# Nanobody substitutions at the surface of ThiS

The target is ThiS from Burkholderiales, a small sulfur carrier protein of thiamine biosynthesis. Its binding site here combines hydrophobic strand residues, exposed loops and a helical arginine.

Target sequence: MTEALHIQLDGQPHNVPAHSTLATLIAALGHAPEAVGTAVNGAFVARAARGDHLLHDGDAVLLFQPIVGG

Starting nanobody: EVQLVESGGGLVQPGRSLTLSCAASGFSSPIQIMTWYRQAPGKQRELVAFIGIGSTKYADSVKGRFTISRDNAKNSIYLQMNSLRPEDTALYYCAAIGGDYDSDDGYENYWGQGTQVTVSS

All structures and binding effects come from structure prediction, so they are plausible estimates rather than measurements. Numbering is sequential along each chain and follows no antibody scheme. Target residues are always marked "target"; all others belong to the nanobody. Each design is made from the baseline, the best design so far, and its substitutions are carried forward only where stated.

## CDR contacts with the target's strands and loops

The first design substitutes I to V at position 97 and Y to V at position 107, both in CDR3. I97 touches target A43 and F44, while Y107 lies against target F44, F64, P66 and I67 and hydrogen-bonds to the backbone of target Q65. Predicted binding is about unchanged. Both valines touch only target F44, but the nanobody adopts a different pose, which may offset the lost contacts.

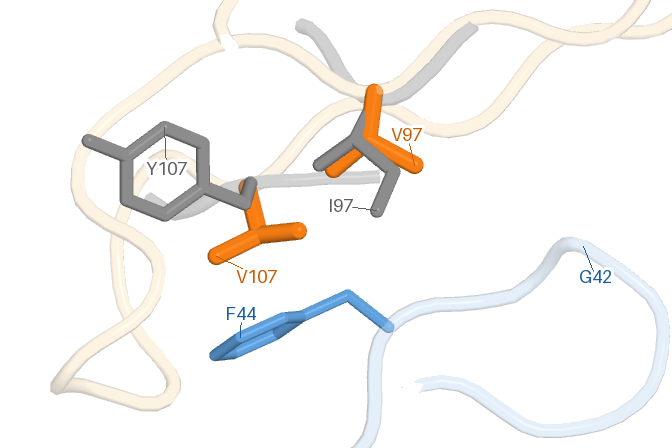
Y to V at position 107 and I to V at position 97 near target G42 and F44, with the old binder laid onto the new pose, old side chains gray, new ones orange and target residues blue. The close-ups each come from a single predicted structure, whose polar contacts are dashed; some don't hold up in repeat predictions, and the text doesn't count them.

In CDR1, Q to V at position 32 replaces a glutamine resting on target F64. Predicted affinity holds about steady. Valine touches the same ring, with no evident advantage in this background.

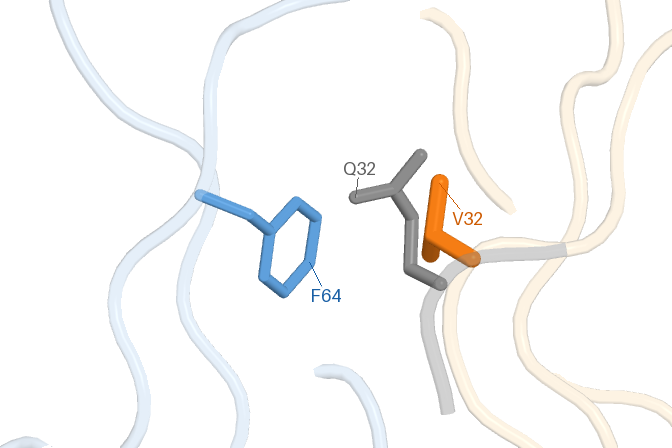
Q to V at position 32 beside target F64.

The next design pairs K to H at position 57, in CDR2, with I to V at position 97. K57 touches target A60 and hydrogen-bonds to the backbone of target G58; I97 meets target A43 and F44. Predicted affinity rises sharply, and this design becomes the baseline. H57 retains only target A60, and V97 only target F44. These contacts do not explain the gain, and neither substitution can be credited alone.

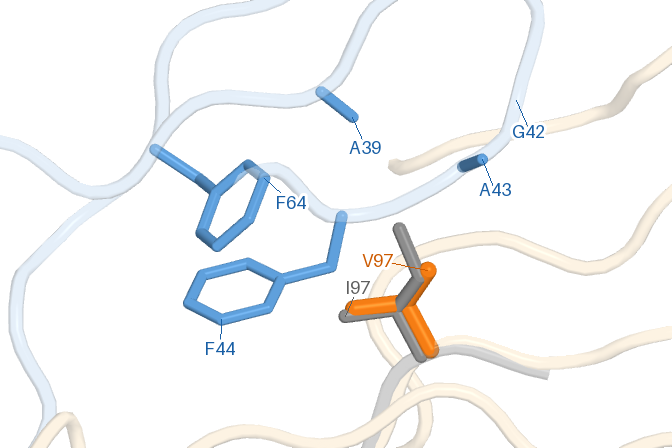
I to V at position 97 among target A39, G42, A43, F44 and F64.

## CDR3 around target F44

Y to F at position 107 accompanies N to E at position 109. Y107 spans target F44, F64, P66 and I67 and bonds to target Q65, while N109 touches target A43 and F44 and bonds to the latter's backbone. Predicted binding is reduced. F107 still packs broadly and E109 touches target F44, but both hydrogen bonds disappear. Their loss may outweigh a new bond from framework Y37 to the backbone of target G42.

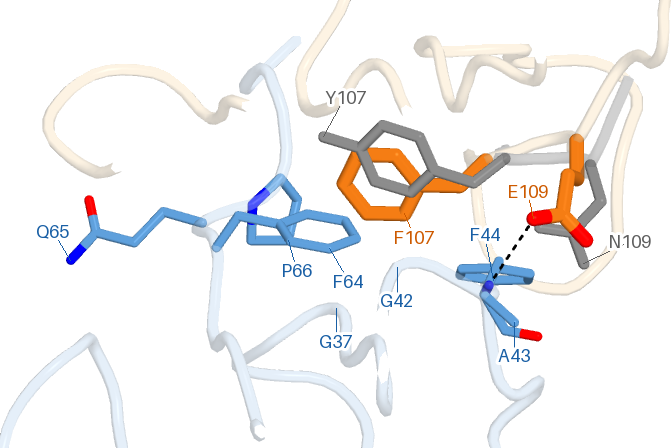
Y to F at position 107 and N to E at position 109, with target G42, F44, F64, Q65 and P66.

Y to V at position 107, made alone, removes the ring lying between target F44, F64, P66 and I67. Predicted affinity falls steeply. No reliable pose emerges, probably because valine is too short to span this patch. The first design tolerates the same valine, but with K57 and in a different pose.

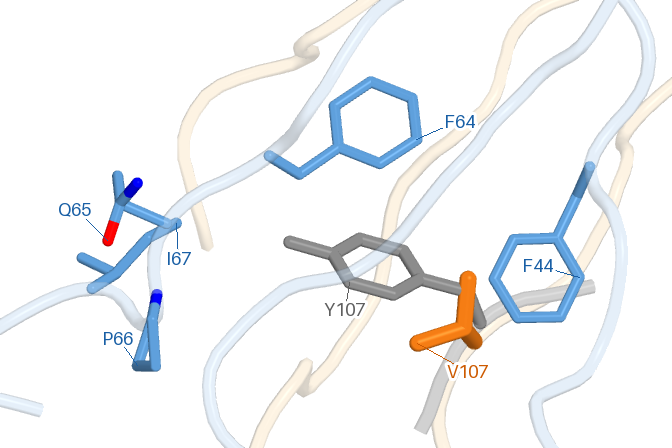
Y to V at position 107, with target F44, F64, Q65, P66 and I67.

Another design combines Y to V at position 107 with T to N at position 35, whose threonine touches target G42 and bonds to its backbone. Predicted binding is again greatly reduced, and the nanobody's placement is uncertain. Since V107 alone does similar damage, the effect of N35 remains unknown.

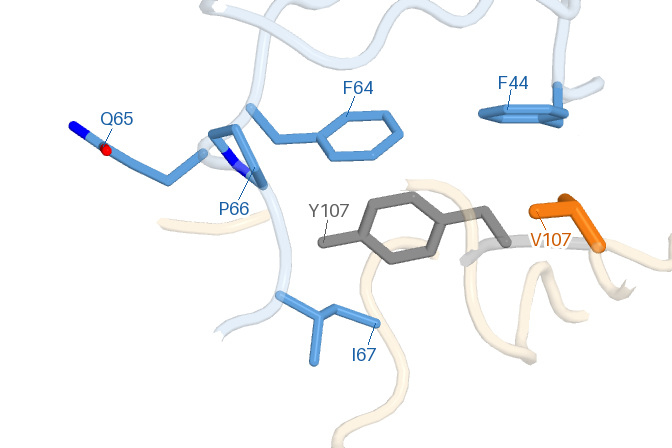
Y to V at position 107 in the paired design, beside target F44, F64, Q65, P66 and I67.

## CDR3 near target I67 and R47, and CDR1 near target L62

G to L at position 99 comes with D to A at position 104. G99 only grazes target I67, and the D104 backbone hydrogen-bonds to target R47. Predicted binding is improved, and both substitutions enter the baseline. L99 rests against target I67, whereas A104 has little contact with target R47. The added hydrophobic packing is the likelier cause.

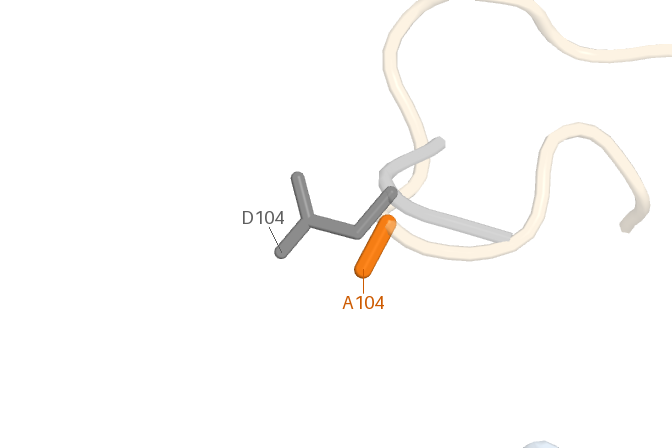
D to A at position 104, with no target residue close enough to draw.

I to L at position 33 is tested with V to A at position 97. I33 contacts target G42, L62 and F64, and V97 contacts target F44. Predicted affinity falls. L33 keeps the same partners, but A97 touches target F64 instead, and N109 loses target A43. Looser packing around this loop may be responsible, although Y37 gains a bond to target G42.

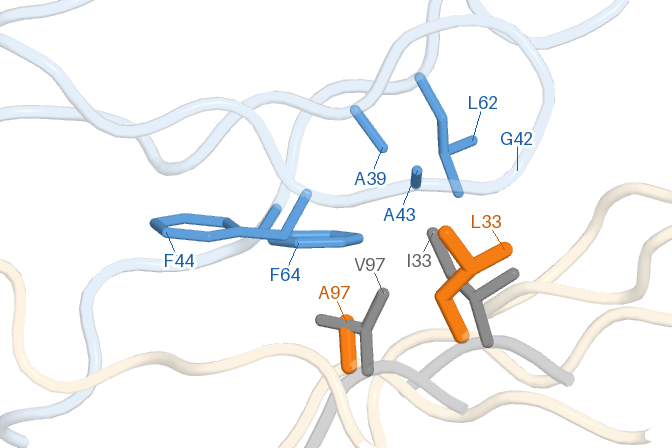
I to L at position 33 and V to A at position 97, with target G42, A43, F44, L62 and F64.

The following design substitutes I to S at position 33 and D to I at position 105. I33 covers target G42, L62 and F64. D105 touches target F44, A46 and R47, forming a salt bridge with that arginine and a hydrogen bond to its backbone. Predicted binding is severely reduced, with no dependable pose. Serine offers little hydrophobic surface and isoleucine cannot pair with a charge, so either could contribute.

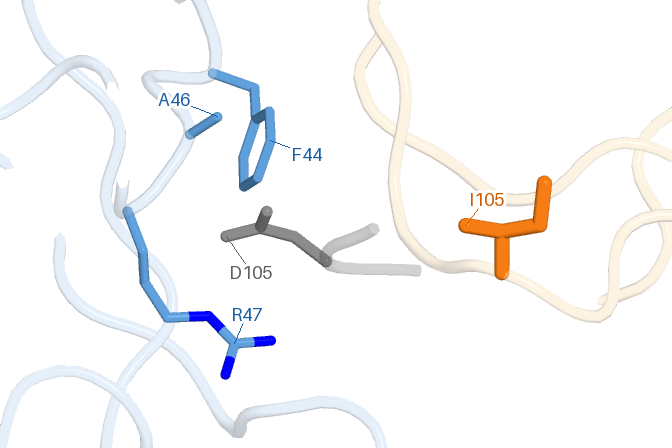
D to I at position 105 near target F44, A46 and R47, with the variant laid onto the earlier design's pose.

I to L at position 33 next appears with Y to W at position 107. I33 meets target G42, L62 and F64; Y107 here meets target F44, F64 and I67 and bonds to target Q65. Predicted affinity is essentially level. Tryptophan preserves the tyrosine's contacts, plausibly because it too is an aromatic hydrogen-bond donor. L33 loses target F64 and F50 loses target L62, while Y37 bonds to target G42.

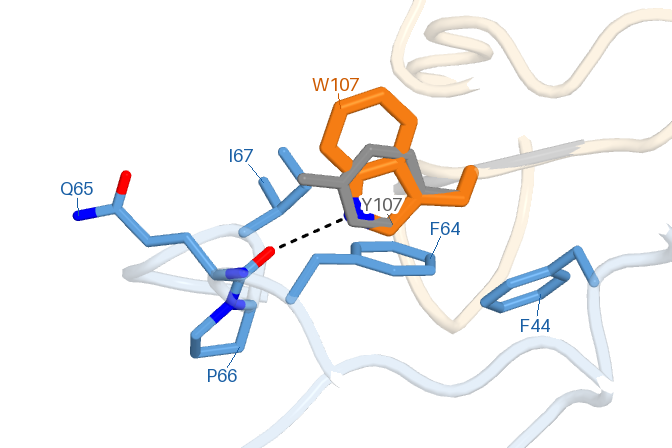
Y to W at position 107 against target F44, F64, Q65, P66 and I67.

## The loop around target G42

G to N at position 106 is paired with N to Q at position 109. G106 brushes target I67, while N109 touches target A43 and F44 and bonds to the latter. Predicted binding is reduced. Q109 keeps those contacts and, like Y37, gains a bond to target G42, but N106 finds no stable partner. Y107 also loses target I67 and I33 loses target G42, suggesting that extra hydrogen bonds do not repay disturbed packing.

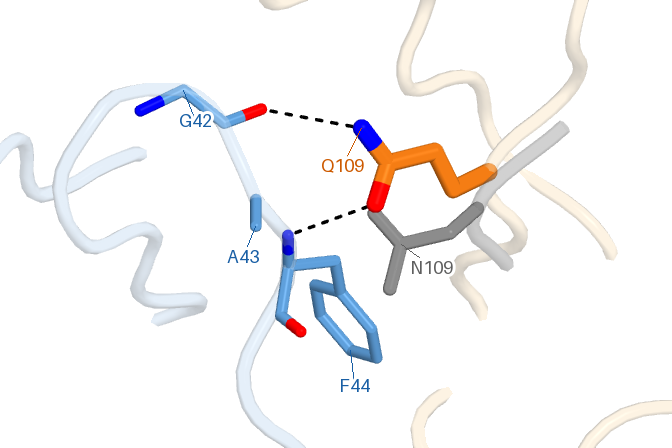
N to Q at position 109 beside target G42, A43 and F44.

I to M at position 33 and F to Y at position 50 alter neighbouring contacts. I33 lies on target G42, L62 and F64, and F50, in CDR2, on target N41, G42, A60 and L62. Predicted affinity falls. M33 loses target F64 and Y50 makes only glancing contacts, though Y37 bonds to target G42. The added hydroxyl may keep the ring from seating, but its effect is not isolated.

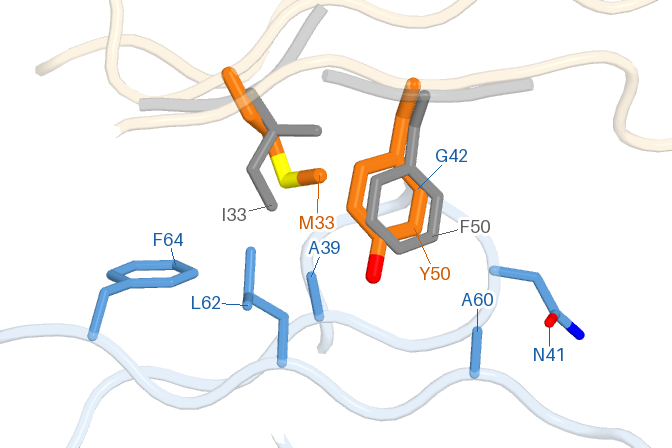
I to M at position 33 and F to Y at position 50, with target N41, G42, A60, L62 and F64.

## CDR3 at target R47

D to L at position 105 replaces the charged partner of target R47, which also touches target F44 and A46. Predicted binding is reduced. Leucine makes no lasting contact, and both I33 and T35 lose interactions with target G42. The aspartate therefore seems to help position the wider interface.

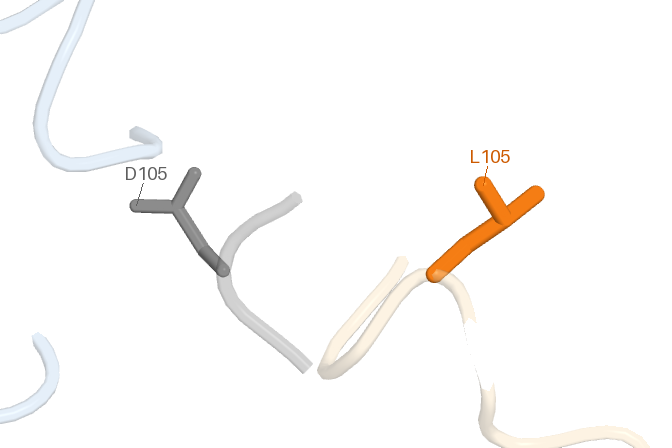
D to L at position 105, with the old binder laid onto the new pose and no target residue near enough to draw.

A to D at position 104 restores aspartate where alanine skims target R47. Predicted affinity scarcely moves, although the backbone hydrogen bond returns. This points to L99 as the source of the earlier joint gain.

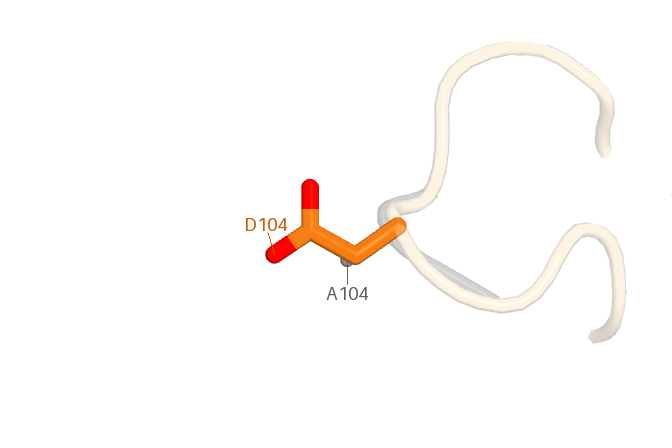
A to D at position 104, with no target residue within drawing range.

F to N at position 50 joins D to W at position 105, replacing the ring over target N41, G42, A60 and L62 and the salt bridge to target R47. Predicted affinity falls sharply, and the complex has no trustworthy pose. Lost packing, lost charge pairing and the bulk of tryptophan are all possible causes.

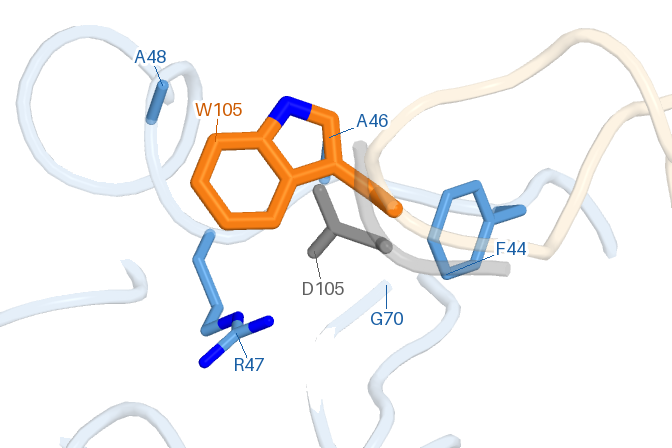
D to W at position 105 near target F44, A46, R47, A48 and G70.

## CDR1 over target L62 and F64

Q to V at position 32 is tested on the current baseline, where glutamine still touches target F64. Predicted affinity rises, and V32 is carried forward. Valine meets the same ring and may suit its nonpolar face better. Because this substitution is neutral in the starting design, the benefit appears to depend on the intervening changes.

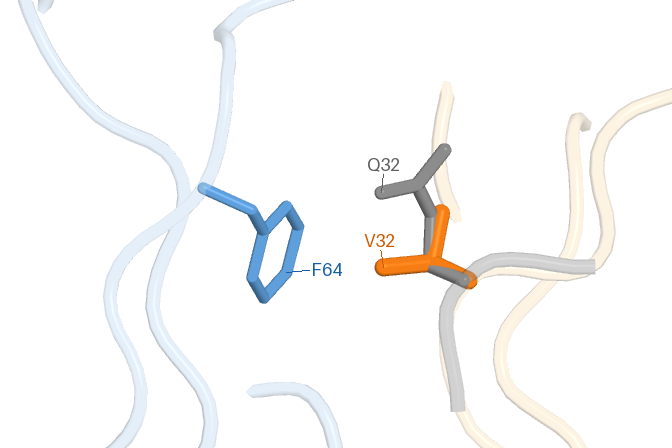
Q to V at position 32 against target F64.

I to L at position 33, made alone, changes a residue now touching target G42 and L62. Predicted binding is greatly reduced. Leucine keeps both partners and Y37 gains a bond to target G42, so the contacts do not explain the loss. Isoleucine's branching may fit better here, though leucine is tolerated in the earlier design with Q32 and W107.

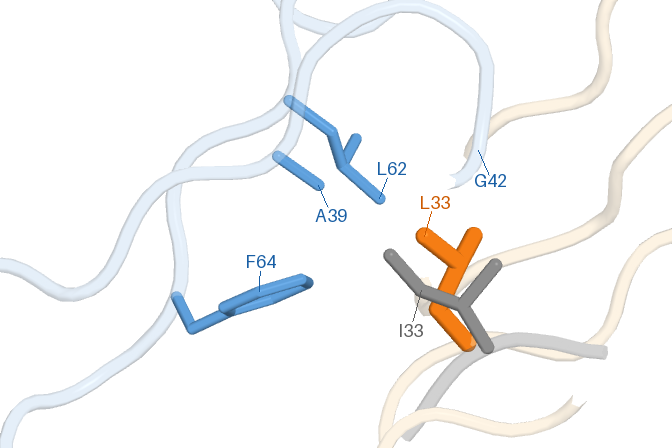
I to L at position 33 among target A39, G42, L62 and F64.

## The whole interface

The best design carries V32, H57, V97, L99 and A104. Its predicted binding is greatly improved over the start, and its interface is modelled with moderate confidence.

Final nanobody: EVQLVESGGGLVQPGRSLTLSCAASGFSSPIVIMTWYRQAPGKQRELVAFIGIGSTHYADSVKGRFTISRDNAKNSIYLQMNSLRPEDTALYYCAAVGLDYDSADGYENYWGQGTQVTVSS

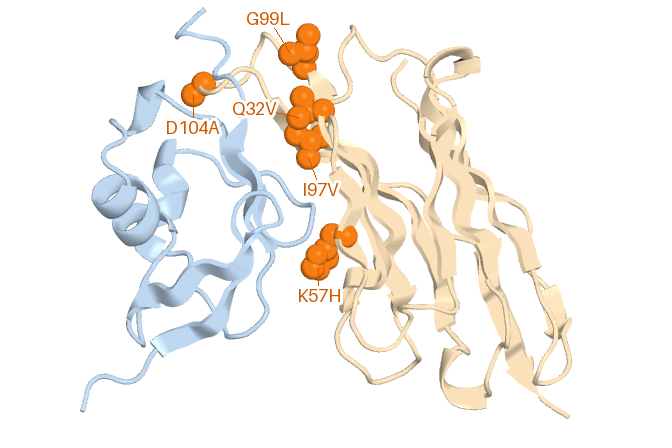
The final complex, with the target pale blue, the nanobody pale orange and side chains that differ from the start as orange spheres.

The predictions favor a binder that covers target F44, L62, F64 and I67 with hydrophobic side chains while hydrogen-bonding to exposed loop backbone, as T35 and N109 do. They favor an aromatic donor at position 107, tyrosine or possibly tryptophan, and aspartate at position 105 opposite target R47. Leucine suits position 99, as do valine at position 32 and isoleucine at position 33 in the final background, with F50 retained alongside. H57 and V97 are favored as a pair, while position 104 accepts alanine or aspartate.

In this pose, the predictions argue against valine at position 107, a hydrophobic residue at position 105, and even the conservative leucine at position 33. Replacing F50 or N109, or shrinking V97 to alanine, also looks unfavorable, although that evidence comes only from paired substitutions.